The target was a SiaC family regulatory phosphoprotein domain-containing protein from Campylobacterales, possibly just one domain of it. The site was a mostly helical, strongly acidic surface, and the binder was an antibody Fv.

Target sequence: MNLFHMEQTKFTPEVFLDPEKMEMKFIGKSYPENAFEFYMPILDWIHEFFQKKNHETIKVNFEIVYFNSSSSKVFFDIFDLFEEAQADGSHIVINWIYDSDNDTAEEAGEDFRDDFENLTINLIGK

Starting Fv: VH: QVQLVQSGAEMKKPGASVKVSCKASGYTFTSRRIHWVRQAPGQGLEWMGWIRPRNGKTNYAQKFQDWVTMTRDTSINTAYMELRLRSDDTAVYYCARKRKRHKLRAAADWGQGTLVTVSS VL: DIQMTQSPSFLSASVGDRVTITCRASQGDGFFSAWYQQKPGKAPKLLIYANDELYRGVPSRFGGSGSGTEFTLTISSLQPEDFATYYCQQYNFKYSTFGPGTKVEIK

The predicted pose of the binder on its target:
């Protein structure tokens, strides 16, 4: 599999998916006009990545400053893929990184952790 | 399966406090926030706030910031809403929880409601 | 502080009619909508969540649409059991607000 990289824009995050380093990064703002269209190639990449078994820990960083409601729906879909992969034997560590002054982002992280009780989701206030 | 069973009706005077209980069963109590919603006779629904049972954190609607206290007892799977009553606080008080999984959720499971009547 | 309006406040319709209820909010960014049905003496029942998702067990004649500051509930063919009051709700991960309600009566 090839490394997947999308540059950050005014309305979309930087996305960095590295199959050799076992790293996934989402950084910036997520306000795409069509969240399905923006995230579909990312979801496809993640799904393909987990078709191959790997014994190494996969590290996932979400550092999203702002996000709209359609992006929130997609974040649940991404975490569903992680939960499925972990049930199939993958080991995944997720860091939800938020501004300490952003109460809504903090509560989103708490809700993700409640919903995906079998995933390791670290809440990191900065 | 999921049940939220609330305490019985209360009759109070203005200036008194009321503490309504909501006992949860059929799920892991600490895995979901409990919301409180009230409805005055003939009126609409009014969101009061929530408590996260895992850590006791609360968030109150601005209108209720100085008047409501939400607590829980995880040993008996029970949430509490305590309100310092005024004459216009006659209402049915509901507890509710959001459904787990996959989508941003709304309140799917509701208690039966507790009528609190405030009369002088 | 989110302000919510809901129109109409009251609706009288016949069995089989298409009914549309509209909710408007003063803010919309980062919020979702839900719709509830309430019958006298009963707790509210969830119909629609996350703007357009039908809650399980809810008849397919109910549908939700819209986002941001304007949301609609549609009942494609009104049934006798749909006599109730309907509430919209706007919510995110922290806050929630209900609309004032729409009472639906069957002619």

Nothing was tested at the bench, so all structures and binding effects here were computed. Numbering runs sequentially along each chain rather than by an antibody scheme. Binder residues are marked VH or VL, and unmarked residues belong to the target. Each candidate was built on and compared with the template, the best design up to that point.

## Candidate 1

VH arginine 33 went to serine and VH arginine 105 to leucine. They had formed salt bridges with Asp111 and Asp115, respectively. The variant was predicted to lose a great deal of affinity. No reliable pose emerged, plausibly because two positive charges facing an acidic surface disappeared together.

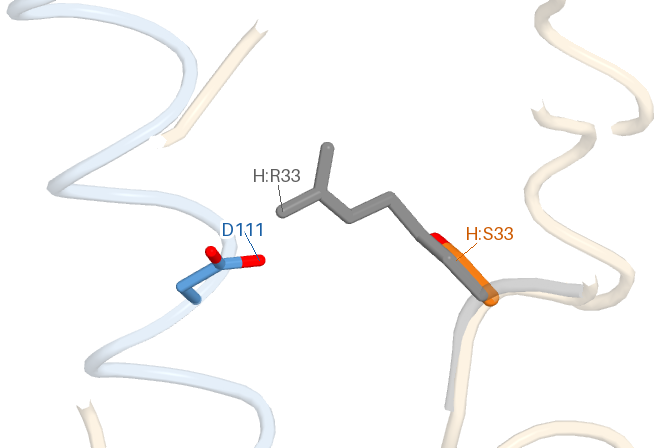
VH arginine 33 to serine near Asp111, with the old side chain gray, the new one orange and the target blue. Each close-up shows one of several predicted models, with close polar atoms joined by dashes; some don't hold up in repeat predictions, and the text doesn't count them.

## Candidate 2

VH arginine 32 went to serine and VH histidine 102 to isoleucine. Neither had kept a steady contact. Given these substitutions, the Fv was predicted to bind better, and it became the template. VH Ser32 only grazed Asp114 and VH Ile102 had no consistent partner, so the contacts did not explain the gain.

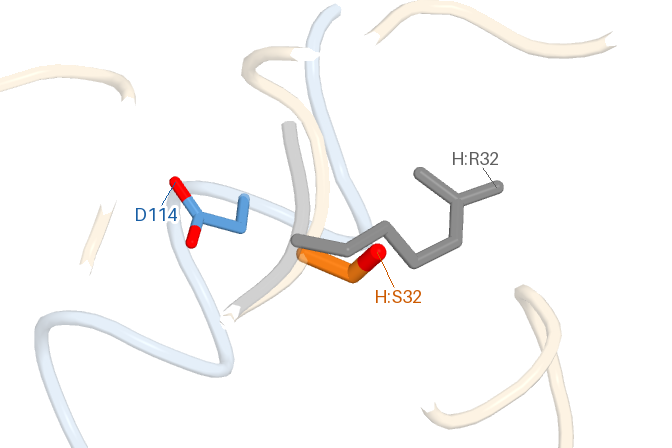
VH arginine 32 to serine, beside Asp114.

## Candidate 3

VH arginine 54 went to isoleucine and VH leucine 104 to tryptophan. The arginine had paired with Asp114, and the leucine had rested against Ser72, Lys73 and Phe76. Predicted binding was worse than the template's. Neither replacement held a contact. Isoleucine cannot form a salt bridge, and tryptophan may have been too bulky to sit where leucine had.

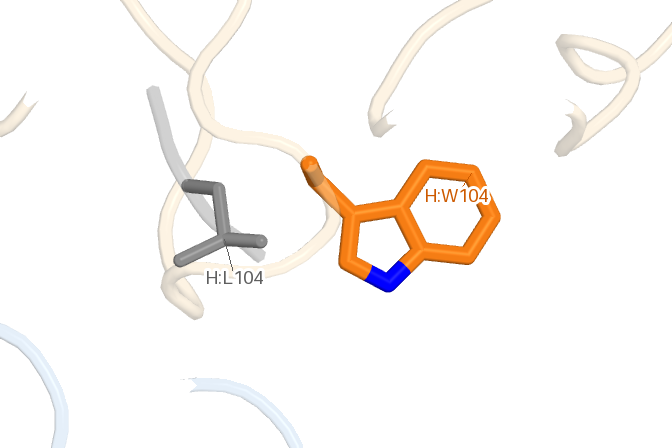
VH leucine 104 to tryptophan, with no target residue close enough to draw.

## Candidate 4

VH arginine 33 went to histidine and VL phenylalanine 93 to histidine. The arginine had bridged to Asp111, while the phenylalanine had nestled among Phe67, Ser72, Phe76, Thr104, Glu107, Ala108 and Asp111. Binding was expected to be far poorer. VH His33, shorter and mostly neutral, lost the salt bridge. VL His93 hydrogen-bonded to Asp111 but left both target phenylalanines, probably a poor trade for nonpolar packing.

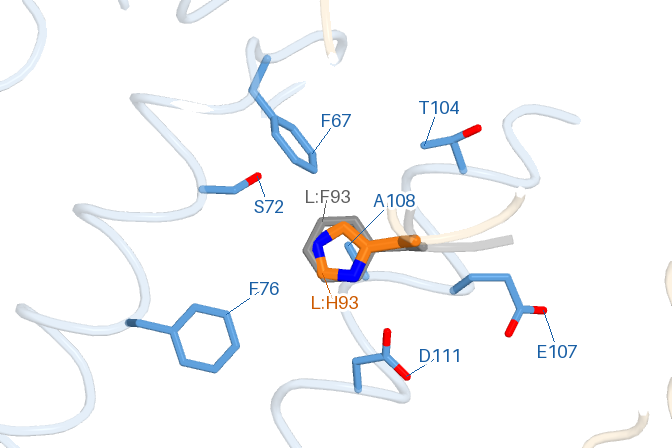
VL phenylalanine 93 to histidine, among residues including Phe67, Phe76 and Asp111.

## Candidate 5

VH leucine 104 went to glycine and VL glycine 30 to aspartate. The leucine had lain against Ser72, Lys73 and Phe76, and the glycine had no steady partner. According to the prediction, the pair made the Fv better at holding the target, and both were carried forward.

The new residues made only glancing contacts. Elsewhere, VH Arg101 gained a hydrogen bond to the Asp115 backbone, VH Lys103 packed against Lys73, and VL Asp29 formed a backbone hydrogen bond with Ser69. The loops may have settled more favorably, though neither substitution could be credited alone.

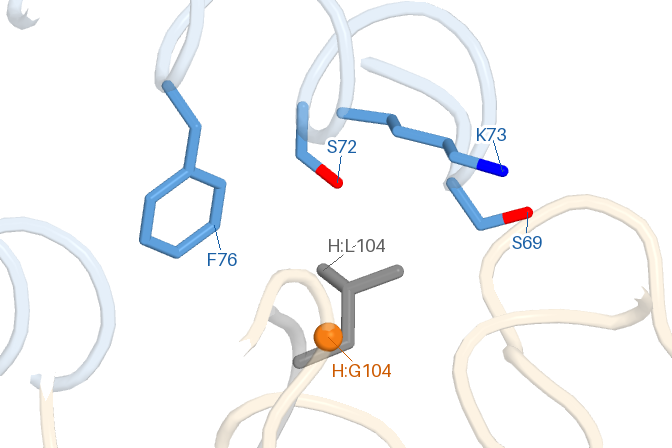
VH leucine 104 to glycine, near Ser72, Lys73 and Phe76.

## Candidate 6

VH arginine 99 went to lysine, VL phenylalanine 31 to glycine and VL lysine 94 to arginine. The first had no steady contact, the second had a backbone hydrogen bond to Ser69, and the third had a salt bridge with Asp103. The variant was expected to bind more tightly, and it took over as the template.

VH Lys99 now touched Asp115. VL Gly31 kept the Ser69 bond, which needed no side chain, and VL Arg94 held Asp103 while also reaching Thr104. VH Lys100 gave up Glu117 and packed against Phe76, which VH Lys103 left along with Lys73. The gain may have come from broader contact with the charges preserved.

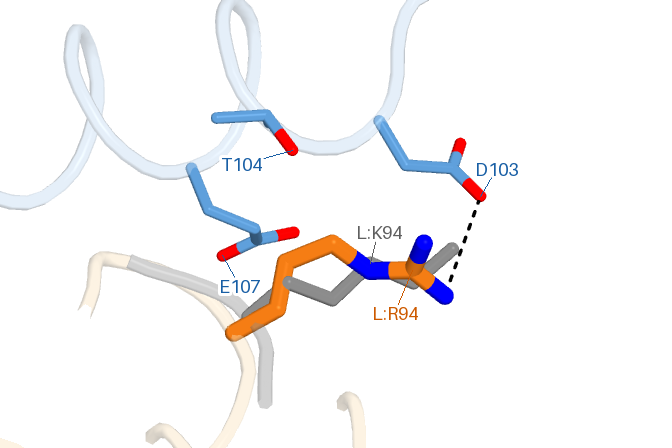
VL lysine 94 to arginine, beside Asp103, Thr104 and Glu107.

## Candidate 7

VH lysine 103 went to proline and VL tyrosine 55 to glutamine. The lysine had brushed Asp77 and Asp80, and the tyrosine had no steady contact. The variant was predicted to keep about the same affinity, so the template stayed. VH Pro103 packed against Ser72, Lys73 and Phe76, and VH Lys98 bridged to Asp115, but VH Arg52 and VH Lys57 lost their salt bridges to Glu107. These changes may have canceled out.

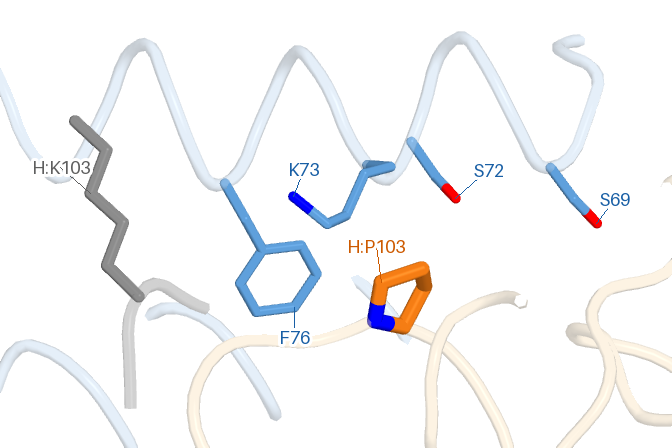
VH lysine 103 to proline, near Ser72, Lys73 and Phe76.

## Candidate 8

VH lysine 100 went to valine, VH arginine 101 to tyrosine and VH arginine 105 to lysine. VH Lys100 had engaged Phe76, Asp111 and Asp115. VH Arg101 had bridged Asp80 and Glu83 and contacted Asp115 and Phe116, whereas VH Arg105 had only skimmed Asp80 and Glu83. With these substitutions, the Fv was expected to bind far worse. It had no dependable pose, probably because CDR-H3 had lost two well-connected positive charges.

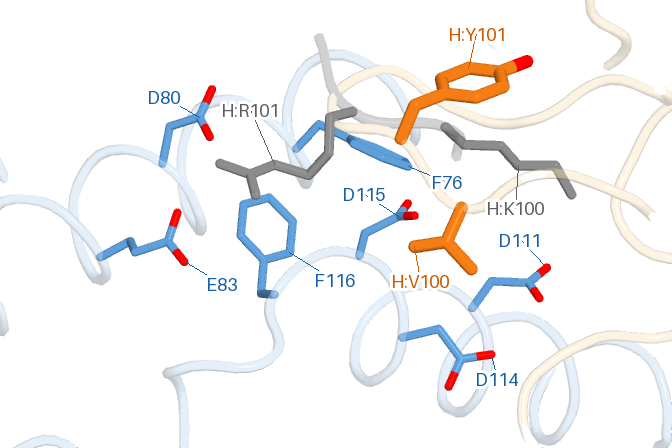
VH arginine 101 to tyrosine and VH lysine 100 to valine, near Phe76, Asp80, Glu83, Asp111 and Asp115.

## Candidate 9

VH arginine 33, the partner of Asp111, went to asparagine, and VL tyrosine 55, without a steady contact, went to glutamine. Modeled binding was far worse than the template's. VH Asn33 scarcely reached Asp111. Since VL Gln55 had been tolerated in candidate 7, the missing salt bridge was the likelier cause.

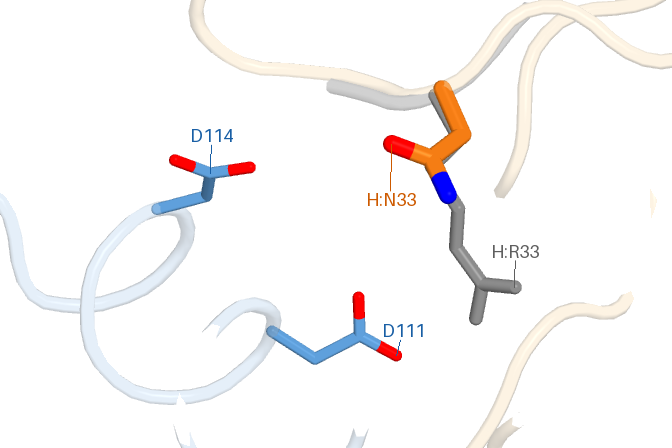
VH arginine 33 to asparagine, near Asp111 and Asp114.

## Candidate 10

VH lysine 103, lightly touching Asp77 and Asp80, went to proline, and VL serine 33, with no steady partner, went to leucine. Binding was expected to be poorer. VH Pro103 packed only against Lys73, VL Leu33 made no lasting contact, and both VL Phe93 and VH Lys100 lost Phe76. The proline had been tolerated earlier, so the larger leucine may have disturbed the neighboring loops.

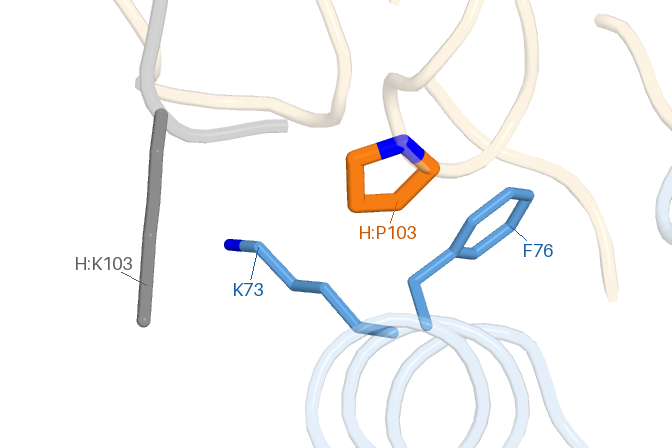
VH lysine 103 to proline, beside Lys73 and Phe76.

## Candidate 11

VH lysine 103 again went to proline, this time with VL glutamate 53 to tyrosine. The lysine had grazed Asp77 and Asp80, and the glutamate had formed a salt bridge with Lys73. According to the prediction, this Fv was much worse at holding the target. VH Pro103 touched Phe76, and VL Tyr53 still lay against Lys73 but could not pair with its charge. That suggested packing was no substitute for an acid here.

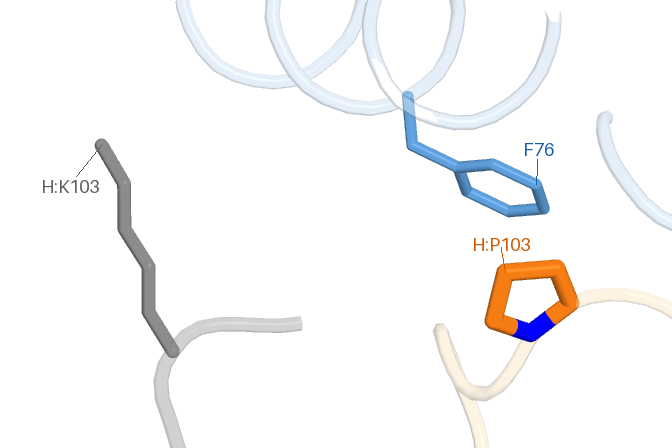
VH lysine 103 to proline, beside Phe76.

## Candidate 12

VH serine 32 went back to arginine and VL glutamate 53 to leucine. The serine had brushed Asp114, and the glutamate had paired with Lys73. The variant was expected to bind far less tightly than the template. VH Arg32 hydrogen-bonded to the Asp114 backbone, but VL Leu53 lost Lys73 altogether. This again pointed to the acid, although undoing part of candidate 2 may have contributed.

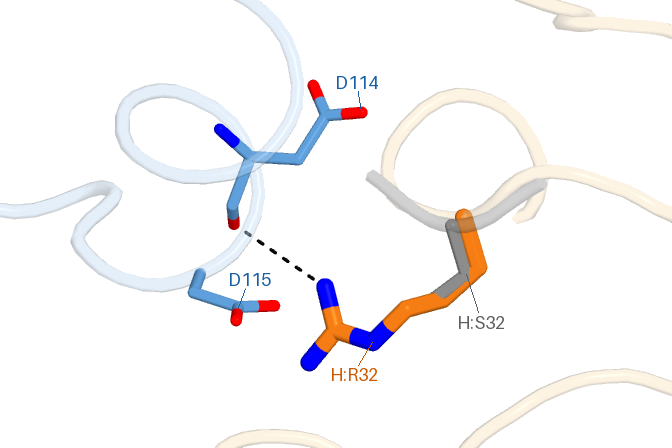
VH serine 32 to arginine, near Asp114 and Asp115.

## Candidate 13

VH isoleucine 102 went to alanine and VL phenylalanine 93 to tyrosine. In this template both packed against Phe76, the phenylalanine as part of its broad patch from Phe67 to Asp111. The variant was predicted to lose affinity. VH Ala102 had no steady contact, and VL Tyr93 hydrogen-bonded to Ser72 but left Phe76 and Thr104. Reduced nonpolar contact around Phe76 was a plausible cause.

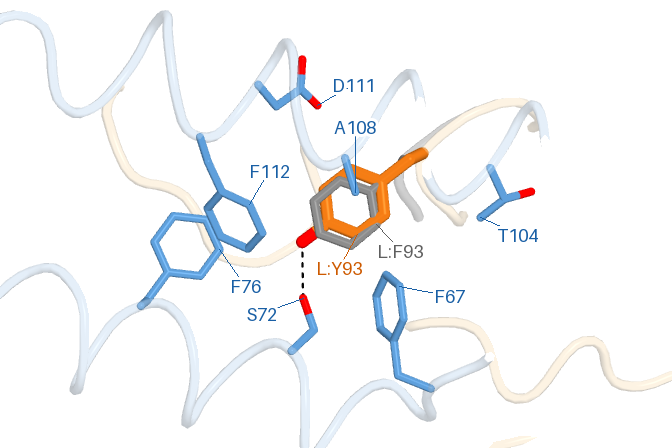
VL phenylalanine 93 to tyrosine, among residues including Phe67, Ser72, Phe76 and Asp111.

## Candidate 14

VH arginine 54 went to lysine and VH arginine 101 to glycine. The first had bridged to Asp114, and the second to Asp80 and Glu83 while also holding Asp115 and Phe116. So altered, the Fv was predicted to bind far worse. The pose shifted: VH Lys54 paired with Glu106 and Glu110, VH Arg33 traded Asp111 for Glu107, and VH Gly101 hardly touched the target. Losing an anchor probably let the Fv slide to other acids.

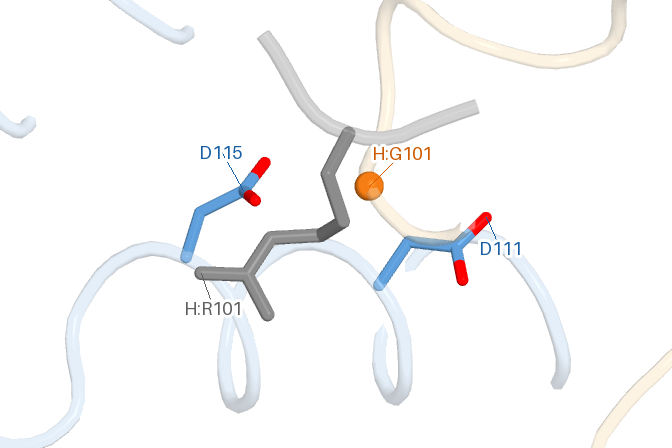
VH arginine 101 to glycine, near Asp111 and Asp115.

## What the predictions favored

The best design was candidate 6, which also carried the substitutions from candidates 2 and 5. It had a confidently modeled interface and was predicted to bind far better than the starting Fv.

Final Fv: VH: QVQLVQSGAEMKKPGASVKVSCKASGYTFTSSRIHWVRQAPGQGLEWMGWIRPRNGKTNYAQKFQDWVTMTRDTSINTAYMELRLRSDDTAVYYCARKKKRIKGRAAADWGQGTLVTVSS VL: DIQMTQSPSFLSASVGDRVTITCRASQGDDGFSAWYQQKPGKAPKLLIYANDELYRGVPSRFGGSGSGTEFTLTISSLQPEDFATYYCQQYNFRYSTFGPGTKVEIK

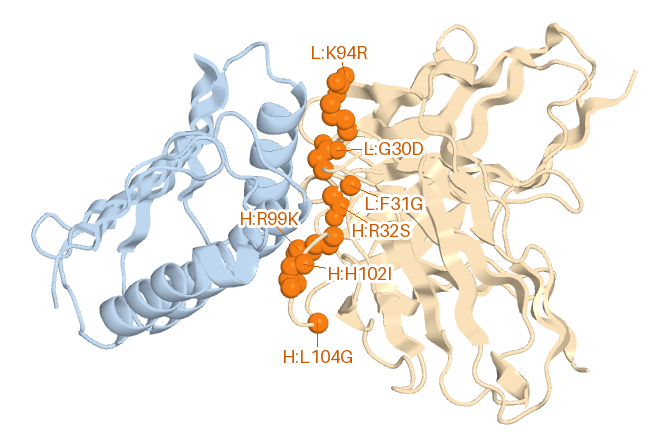
The final complex, with the target pale blue, the Fv pale orange and side chains that differ from the start as orange spheres.

The predictions favored long, positive side chains facing the target's acids, most clearly VH Arg33 at Asp111 and VH Arg101 at Asp80 and Glu83. VH Arg54 held Asp114, VH Lys100 shared Asp111, and VL Arg94 paired with Asp103. VH Arg52 and VH Lys57, never substituted, covered further acids around Glu107. Lys73 called for the opposite charge, supplied by VL Glu53 alongside VL Asp52.

The patch around Phe67 and Phe76 suited nonpolar groups, namely VL Phe93 and VH Ile102. Glycine served at VH 104 and VL 31, where large side chains appeared dispensable.

Because substitutions always came in groups, individual assignments remained inferences. The changes to avoid, by these predictions, were neutralizing VH 33, VH 101 or VL 53, breaking the Asp114 pairing at VH 54, making the VL 93 ring more polar, and adding bulk at VH 104 or VL 33.